Target sequence, the transcriptional regulator MraZ from Desulfocurvibacter africanus: MFRGRSLRNIDAKGRLMIPPEFRDQVIAAAPEGKLVLTNYDEAISCYPLSAWEEIELKLSQLKNPPLKVRTFLRFFLGGAQEVTLDSQGRILVPPTLREYAGLDKELYLVGMGVKFEIWDKSRHDEQILSQVHEDCSEAIAATGIEVSL

Starting sequence, a 76-residue minibinder: GKAELDRQIDAVNAAQDRVDTRIFGLNREIRRLKAEGPTASNKRKVAADRRRIAGLERIMERLVPIQRRLYDLAAQ

This is the structural model for those sequences.
């Protein structure tokens, strides 16, 4: 499970240090250190290869999907690129995905269960602050989940 | 030189990793304490752990600009 948030910089070549706990989770799920990165939700979604292969298999079972689903598949699967953790715990984020996510210099890596996300810090702060203010209390209550915050 | 810059980058990256390792560990402890129940003792331990996390986050806020400066120098 990828949990928590980490603040990092990306270098000029697109190299990004993955936090130690996220590196451990990647290796646990994919011993060769392989990740699949793709564009999603204005950010980059990062899956260990085994988790990606499960998603790929399920999506491959769609028969004659409607145009909306085919458009999504072209975007989500077509944007997918495999990267590998190097010996120093870094990945090279592909240029097309950096452009999609609007990555500048400071990034958040956000744990999201079976995946983690790479967000431009400014974009992340803008979207999180907006969501928290608008519907946080009502959205939590609508789930029926009781939480102590 | 380049060798010294690389050593400084390695040092700041290692410092960030140490900070993140501690924050993740403290958050794991908080989750364990909350699963045990909201006793007065557990609430005090959670509050102390949250204060430690806040201190570590302030350290990270200082490391990130240093790392940025080093990365900018390395790109020249």
């Amino acid at each position: 499970m990828f949990r928590g948030r980490s603040l990092r910089n990306i270098d000029a070549k697109g190299r990004l240090m993955i936090p130690p706990e996220f590196r451990d989770q990647v290796i646990a799920a994919a011993p060769e250190g392989k990740l699949v990165l793709t564009n999603y939700d204005e950010a980059i979604s990062c899956y260990p290869l085994s988790a990606w292969e499960e998603i790929e298999l399920k999506l491959s079972q769609l028969k004659n999907p409607p145009l909306k689903v085919r458009t999504f598949l072209r975007f989500f699967l077509g944007g997918a690129q495999e990267v590998t953790l190097d010996s120093q715990g870094r990945i090279l984020v592909p240029p097309t995905l950096r452009e999609y996510a609007g990555l500048d210099k400071e990034l958040y890596l956000v744990g999201m269960g079976v995946k983690f996300e790479i967000w431009d810090k400014s974009r992340h702060d803008e979207q999180i602050l907006s969501q928290v203010h608008e519907d946080c209390s009502e959205a939590i209550a609508a789930t029926g989940i009781e939480v102590s915050l | 030189g380049k060798a010294e810059l690389d050593r400084q980058i390695d040092a700041v990256n290692a410092a960030q990793d140490r900070v993140d390792t501690r924050i993740f560990g403290l958050n794991r402890e908080i989750r364990r304490l909350k699963a045990e129940g909201p006793t007065a003792s557990n609430k005090r331990k959670v509050a102390a752990d949250r204060r430690r996390i806040a201190g570590l986050e302030r350290i990270m806020e200082r490391l990130v600009p240093i790392q940025r400066r080093l990365y900018d120098l390395a790109a020249q």

The site on MraZ includes a strand running through Ser6, Leu7, Arg8 and Asn9, the loop after it, Met17, a helical stretch from Pro20 to Arg23, and Lys105 and Glu106. The binder's helix 1 lies against target Ser6, Arg8, Met17 and the helical stretch, while helix 2 meets target Leu7, Asn9 to Asp11, Lys105 and Glu106.

All structures and binding outcomes here are computer predictions, with nothing measured at the bench. Each round makes replacements in the working design, the best binder up to that point.

## Round 1

Q: How does the starting design respond to p.Gln67Asn in helix 2?

A: It becomes a better predicted binder, and the replacement is kept. Binder Gln67 rests against target Asn9 and hydrogen-bonds to it, backbone included, whereas the shorter asparagine only grazes it. Meanwhile binder Gln16 gains a hydrogen bond to target Asn9 and a backbone hydrogen bond with target Arg8, and binder Arg31 settles against target Arg3. Shortening this side chain may let helix 1 engage the strand more closely.

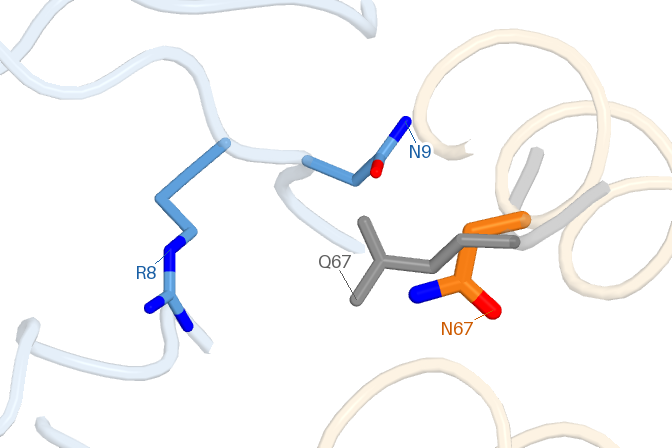
Binder p.Gln67Asn beside target Arg8 and Asn9, with the old side chain in gray, the new one in orange and target residues in blue. Only one of the repeated predictions is pictured each time, with dashes for its possible hydrogen bonds; only those that persist from model to model count as bonds in the text.

## Round 2

Q: What does p.Phe24Leu in helix 1 do?

A: It gives a far poorer predicted binder and is dropped. Binder Phe24 lies against Glu21 and Phe22 in the target's helix, but leucine reaches only Glu21. Binder Arg31 also stops resting on target Arg3. Leucine is still hydrophobic, so the reach and flat face of the ring probably matter.

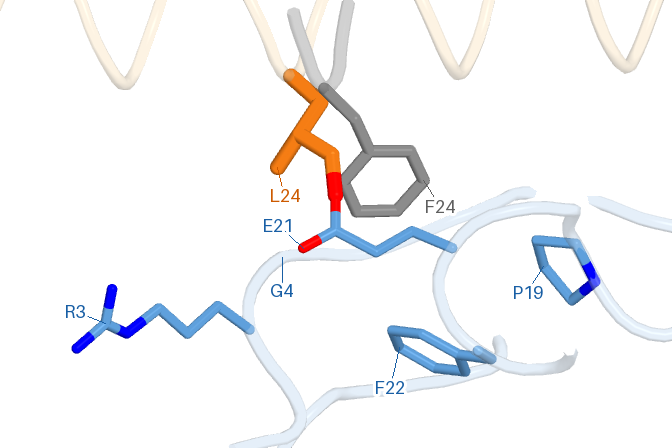
Binder p.Phe24Leu with target Arg3, Gly4, Pro19, Glu21 and Phe22.

## Round 3

Q: What about p.Phe24Leu + p.Arg68Ile, one in each helix?

A: The pair is a poorer predicted binder than the working design, which stands. Leu24 again misses target Phe22. Ile68 gives up arginine's salt bridge to target Glu106 but removes a positive charge near target Lys105, and it touches both, along with target Asn9. Binder Asn67 gains a hydrogen bond to that Asn9, while binder Val64 and Tyr71 lose contacts with it, and binder Arg28 loses its salt bridge to target Glu21. The setback is smaller than with p.Phe24Leu alone, suggesting that Ile68 partly compensates in this setting.

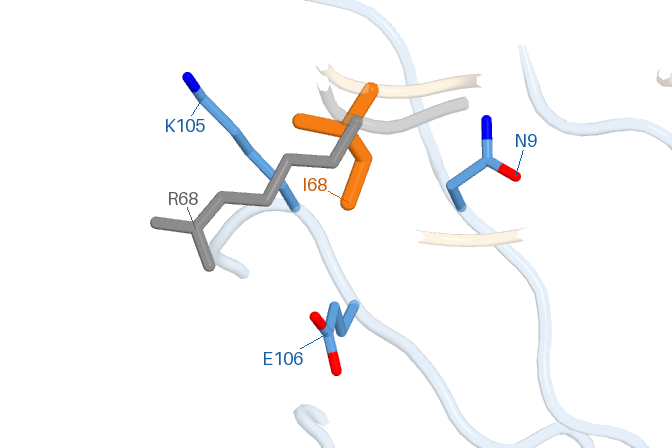
Binder p.Arg68Ile with target Asn9, Lys105 and Glu106.

## Round 4

Q: How does p.Arg31Tyr, farther along helix 1, fare?

A: The variant is a poorer predicted binder, so Arg31 stays. That arginine lies against target Arg3, positive charge beside positive charge. Tyrosine keeps the contact and removes the apparent repulsion, so the contacts do not explain the decline.

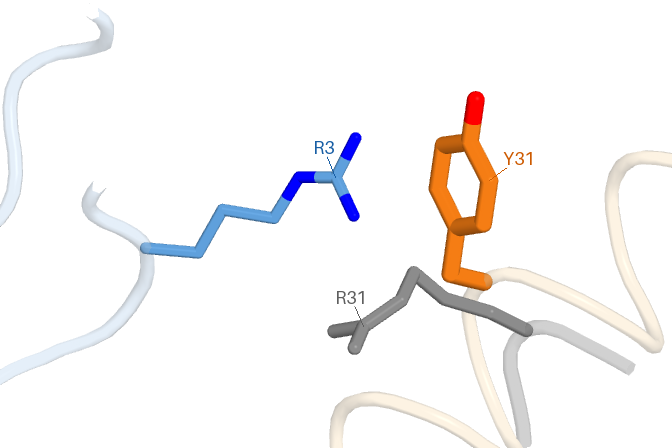
Binder p.Arg31Tyr next to target Arg3.

## Round 5

Q: What follows from p.Arg28Leu in helix 1?

A: Predicted binding is about the same, and the working design keeps Arg28. Its salt bridge to target Glu21 disappears with leucine, which finds no lasting partner, and binder Arg31 no longer leans on target Arg3. The bridge seems to add little, as is common for charge pairs that compete with water.

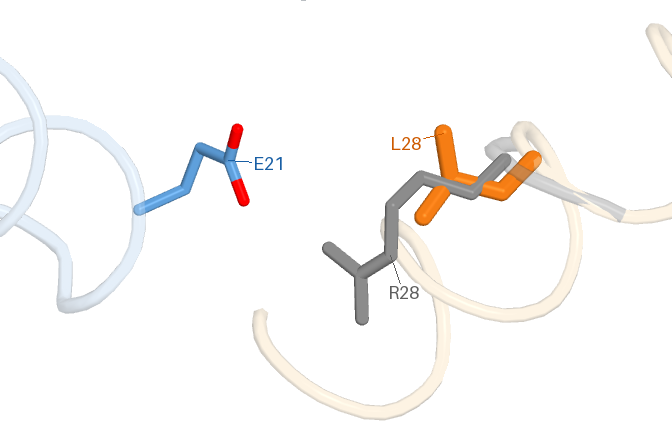
Binder p.Arg28Leu next to target Glu21.

## Round 6

Q: What happens with two smaller side chains in helix 1, p.Asn13Ala + p.Phe24Ser?

A: A poorer predicted binder results, and neither is kept. Binder Asn13 rests on target Met17, whereas alanine only brushes target Met17 and Arg8. Ser24 loses target Phe22 but still touches target Glu21 and now hydrogen-bonds to it. That bond may be why the decline is milder than with p.Phe24Leu alone, though the two replacements cannot be separated here.

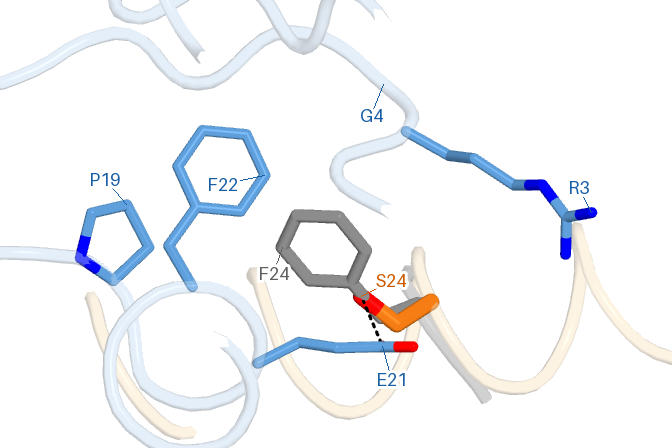
Binder p.Phe24Ser with target Arg3, Gly4, Pro19, Glu21 and Phe22.

## Round 7

Q: What is the effect of reversing a charge in helix 1 with p.Asp20Arg?

A: This is a far poorer predicted binder and is discarded. Binder Asp20 hydrogen-bonds to target Ser6 and forms a salt bridge with target Arg8. With arginine there, the binder can no longer be placed reliably on the target. A long, positive side chain facing target Arg8 plausibly turns attraction into repulsion and crowding.

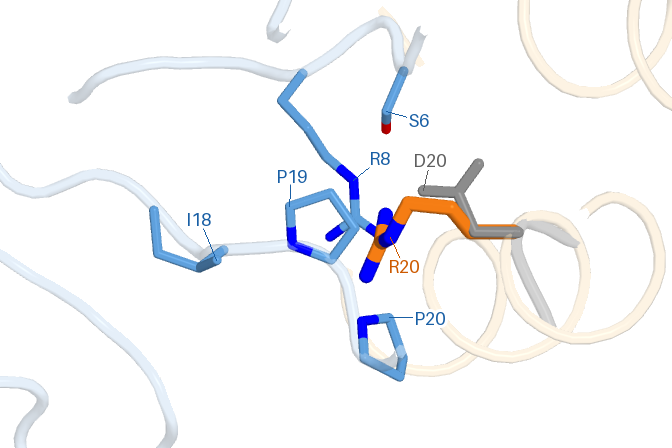
Binder p.Asp20Arg, with the variant laid onto the earlier design's pose, near target Ser6, Arg8, Ile18, Pro19 and Pro20.

## Round 8

Q: How does p.Tyr71Arg in helix 2 turn out?

A: It makes a far poorer predicted binder, so Tyr71 remains. The tyrosine lies across target Asn9, Ile10 and Asp11, where the strand becomes a loop, and arginine trades that for a salt bridge to Asp11. Binder Gln16 also loses its hydrogen bonds to the strand and binder Arg68 its packing against target Glu106, although binder Phe24 picks up target Pro19. A broad ring appears to suit this surface better than a charge pair.

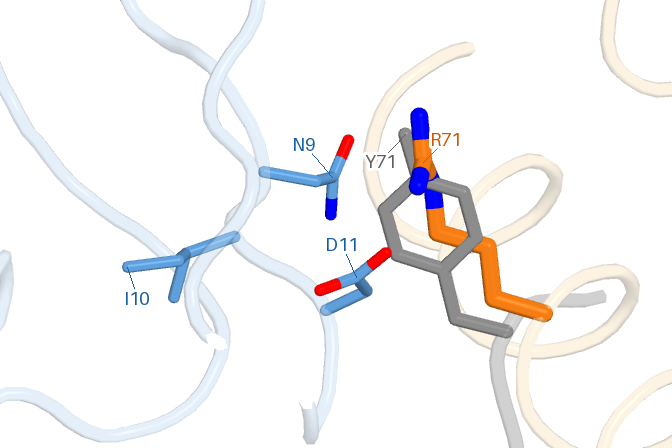
Binder p.Tyr71Arg with target Asn9, Ile10 and Asp11.

## Round 9

Q: What comes of a larger side chain in helix 2, p.Val64Leu?

A: The variant is a comparable predicted binder and is not adopted. Binder Val64 touches target Leu7 and Glu106 and has a backbone hydrogen bond with target Asn9. Leucine keeps these and spreads over target Arg8, Asn9 and Lys121. There seems to be room here, but the added contact brings no clear benefit.

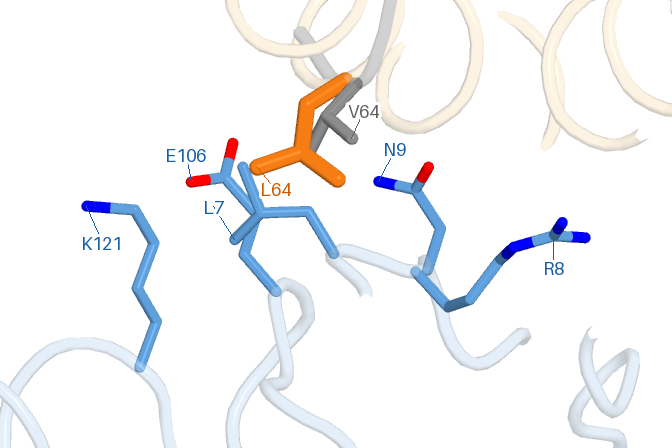
Binder p.Val64Leu among target Leu7, Arg8, Asn9, Glu106 and Lys121.

## Round 10

Q: Where does p.Asn13Gly in helix 1 lead?

A: To a poorer predicted binder, which is set aside. Glycine has no side chain to rest on target Met17 and only skims target Arg8, and binder Gln16 loses its backbone hydrogen bond with that arginine. The lost contacts may be responsible, as may glycine's tendency to loosen a helix.

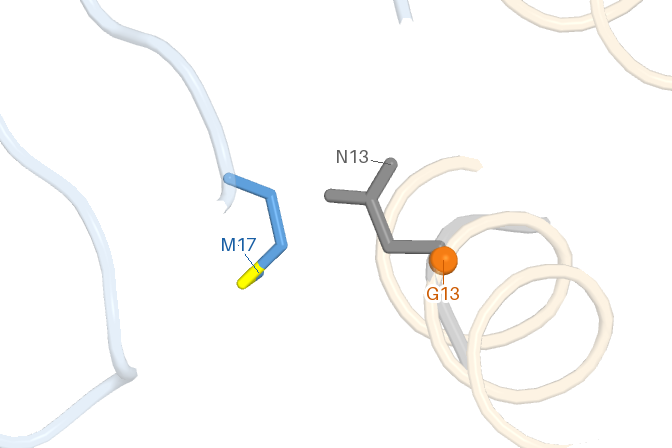
Binder p.Asn13Gly next to target Met17.

## Round 11

Q: What does exchanging an acid for its amide, p.Asp20Asn, do?

A: The design becomes a far poorer predicted binder, and Asp20 is retained. No dependable binding arrangement emerges. Asparagine is about the size of aspartate and could in principle still hydrogen-bond to target Ser6, but it cannot form a salt bridge with target Arg8. This points to the negative charge as important at position 20.

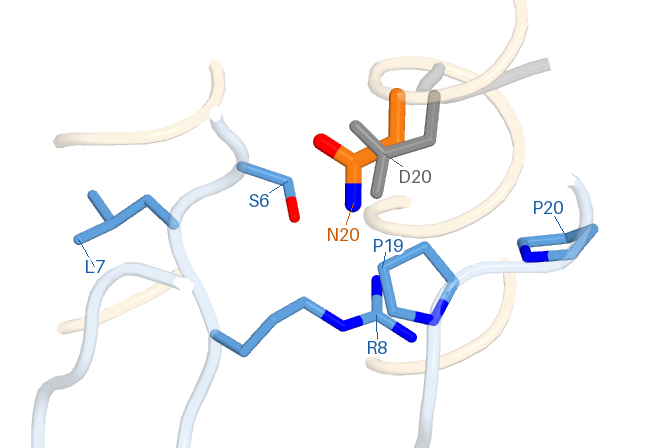
Binder p.Asp20Asn with target Ser6, Leu7, Arg8, Pro19 and Pro20.

## Round 12

Q: How does p.Asp20Glu + p.Tyr71Trp, enlarging a residue in each helix, compare?

A: It is a far poorer predicted binder, and both are dropped. Although one residue stays acidic and the other aromatic, the binder's position becomes too uncertain to read new contacts. Extra bulk may disturb the fit at target Ser6 and Arg8, at target Asn9 to Asp11, or at both.

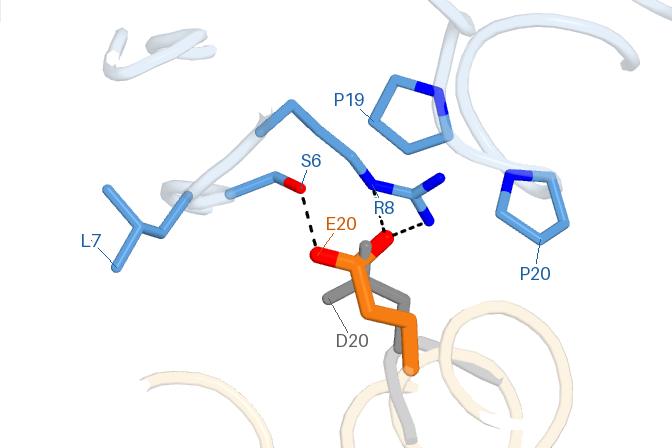
Binder p.Asp20Glu with target Ser6, Leu7, Arg8, Pro19 and Pro20.

## Round 13

Q: And p.Asp20Glu + p.Phe24Gln, both in helix 1?

A: Together they give a far poorer predicted binder, leaving the working design unchanged. Glu20 keeps the bonds to target Ser6 and Arg8 and also touches target Pro20, while Gln24 meets target Glu21 but loses target Phe22. Binder Gln16 loses its hydrogen bonds to the strand, and binder Arg31 its packing against target Arg3. The longer acid may nudge the helix, but the missing ring could also account for the result.

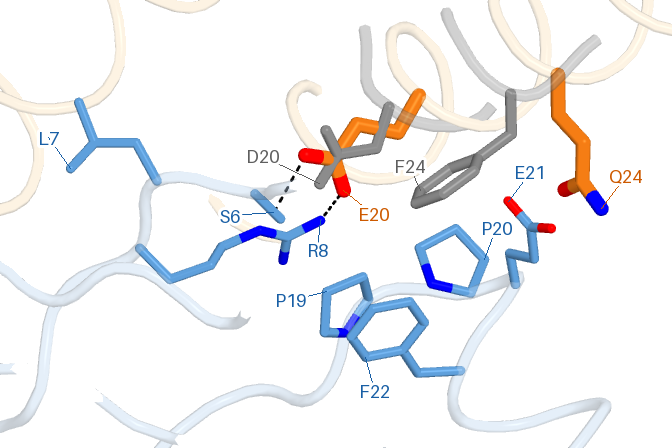
Binder p.Asp20Glu + p.Phe24Gln with target Ser6 to Arg8 and Pro19 to Phe22.

## Round 14

Q: What happens with p.Asn67Met in helix 2?

A: A better predicted binder emerges and becomes the working design. Methionine lies against target Asn9, which binder Asn67 hardly reaches. Binder Arg68 no longer holds its charge close to target Lys105, and it stops packing against target Glu106. Since glutamine hydrogen-bonds here yet fares worst of the three residues, this position may favor contact that leaves the polar groups of target Asn9 free for other partners.

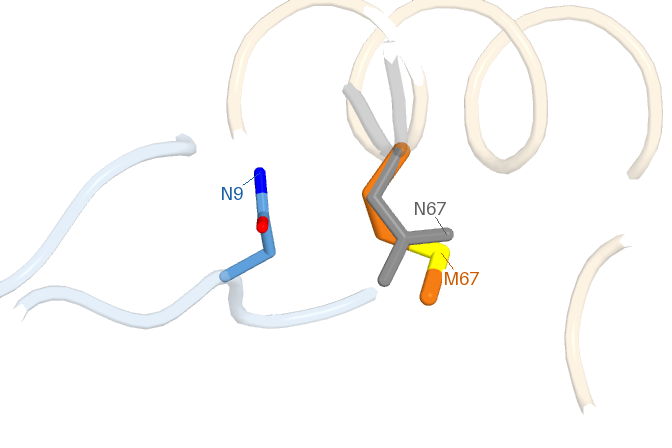
Binder p.Asn67Met next to target Asn9.

## Round 15

Q: What is the result of p.Asp17Asn + p.Pro65Ala, in helices 1 and 2 respectively?

A: The pair makes a better predicted binder, and both enter the working design. Binder Asp17 forms salt bridges with target Arg8 and Arg23; asparagine hydrogen-bonds to them instead and still rests on target Pro20. Ala65 loses proline's faint touch on target Glu106. Binder Phe24 gains target Gly4, while binder Met60 leaves target Leu7. Removing a proline may steady helix 2, and a neutral amide may suffice at position 17, but neither replacement is tested alone.

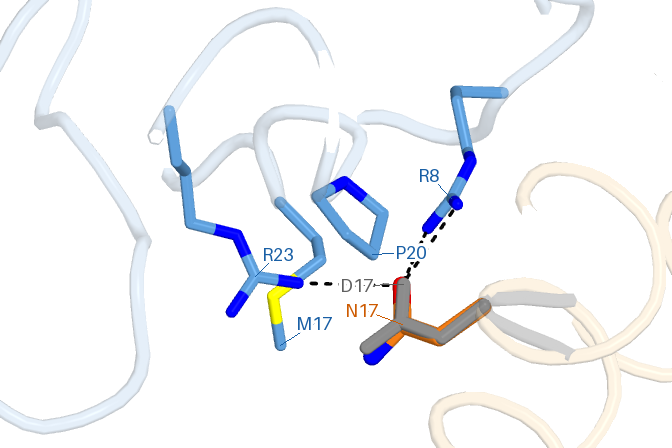
Binder p.Asp17Asn with target Arg8, Met17, Pro20 and Arg23.

## Round 16

Q: How does p.Asn13Met + p.Gln16Gly in helix 1 fare?

A: This variant is a poorer predicted binder and is not kept. Met13 preserves the contact with target Met17, but Gly16 loses glutamine's hydrogen bonds with target Arg8 and Asn9 and scarcely meets Arg8. Binder Asn17 loses its bond to target Arg23, while binder Glu61 gains contact with target Leu7. The contacts suggest glycine as the likelier cause, without isolating it.

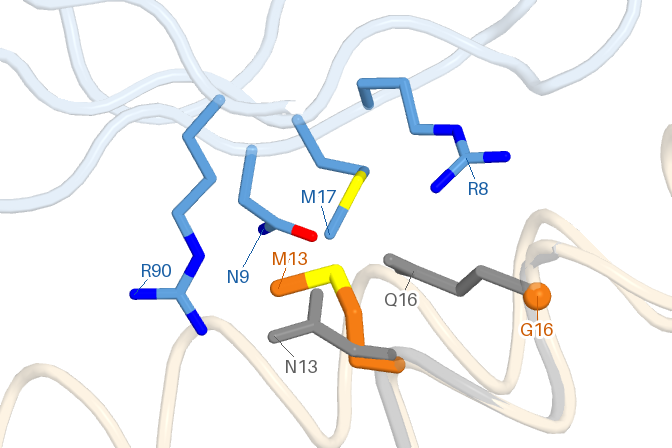
Binder p.Asn13Met + p.Gln16Gly with target Arg8, Asn9, Met17 and Arg90.

## Round 17

Q: What does p.Asn13Gln + p.Phe24Leu in helix 1 produce?

A: A far poorer predicted binder, so the working design stands. The binder shifts on the target: Gln13 loses target Met17, and Leu24 meets target Pro20 in place of Gly4, Glu21 and Phe22. Binder Gln16 and Asn17 lose hydrogen bonds with target Arg8, and new contacts from binder Met60 and Tyr71 do not make up the difference. This fits the earlier results with Leu24, though Gln13 may contribute.

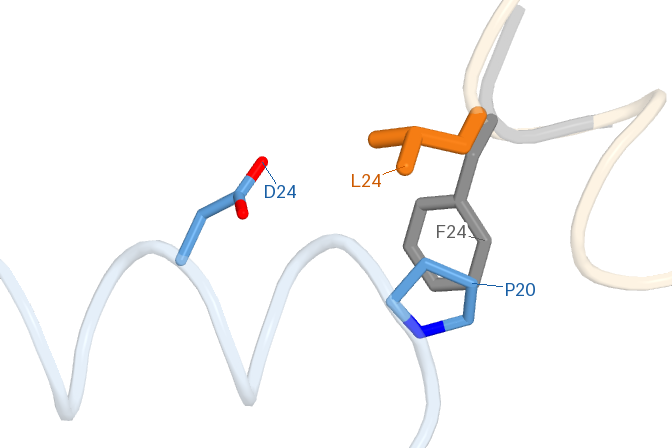
Binder p.Phe24Leu, with the old binder laid onto the new pose, near target Pro20 and Asp24.

## Round 18

Q: What about p.Arg68Glu + p.Tyr71Gly in helix 2?

A: The outcome is a poorer predicted binder, and neither is adopted. Glu68 touches target Lys105 and Glu106, but puts a negative charge beside Glu106 where arginine makes a salt bridge. Gly71 leaves target Asn9, Ile10 and Asp11 without the tyrosine ring. Either could hurt, and the contacts do not show why the loss is smaller than with p.Tyr71Arg.

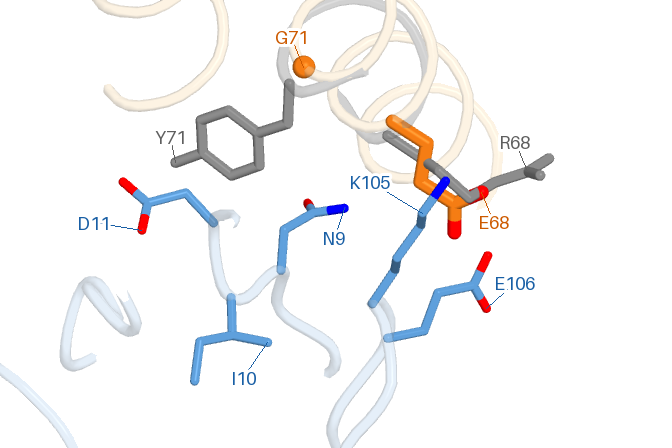
Binder p.Arg68Glu + p.Tyr71Gly with target Asn9, Ile10, Asp11, Lys105 and Glu106.

## The design and its target

Q: Which design is best overall?

A: The working design from round 15, a far better predicted binder than the start, with a confidently modelled interface. It carries p.Asp17Asn + p.Pro65Ala + p.Gln67Met, the last reached by way of asparagine.

Final sequence: GKAELDRQIDAVNAAQNRVDTRIFGLNREIRRLKAEGPTASNKRKVAADRRRIAGLERIMERLVAIMRRLYDLAAQ

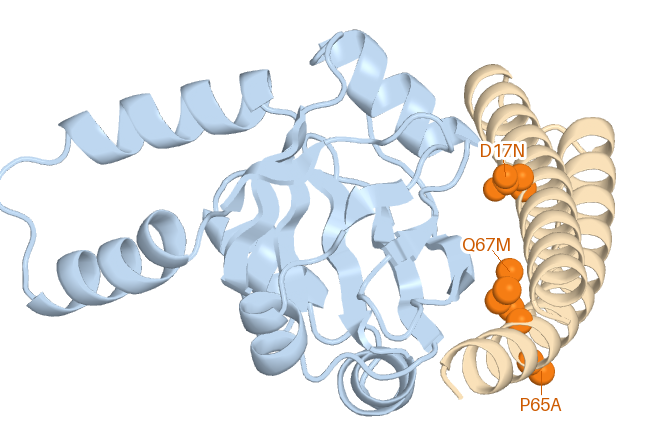
The whole final complex, with the target in pale blue, the binder in pale orange and side chains that differ from the start as orange spheres.

Q: What does this target want from a binder?

A: The predictions favor an acid at binder position 20, facing target Ser6 and Arg8. Aspartate is the supported choice, as glutamate appears only in pairs that fare badly. They also favor aromatic rings at binder Phe24, against target Glu21 and Phe22, and at binder Tyr71, across target Asn9 to Asp11.

Around these, the favored binder has Gln16 and Asn17 hydrogen-bonding with target Arg8 and its neighbors, Asn13 resting on target Met17, and the nonpolar Met67 against target Asn9. Its Asn17 and Ala65 are supported only as a pair. Binder positions 28 and 64 accept leucine with little predicted change.

The predictions argue against neutralizing or reversing the binder's charge at 20, removing the rings at 24 or 71, and putting tyrosine at 31 or glycine at 13, and probably against glycine at other interface positions. An added salt bridge or a wider patch of contact does not by itself make a better predicted binder.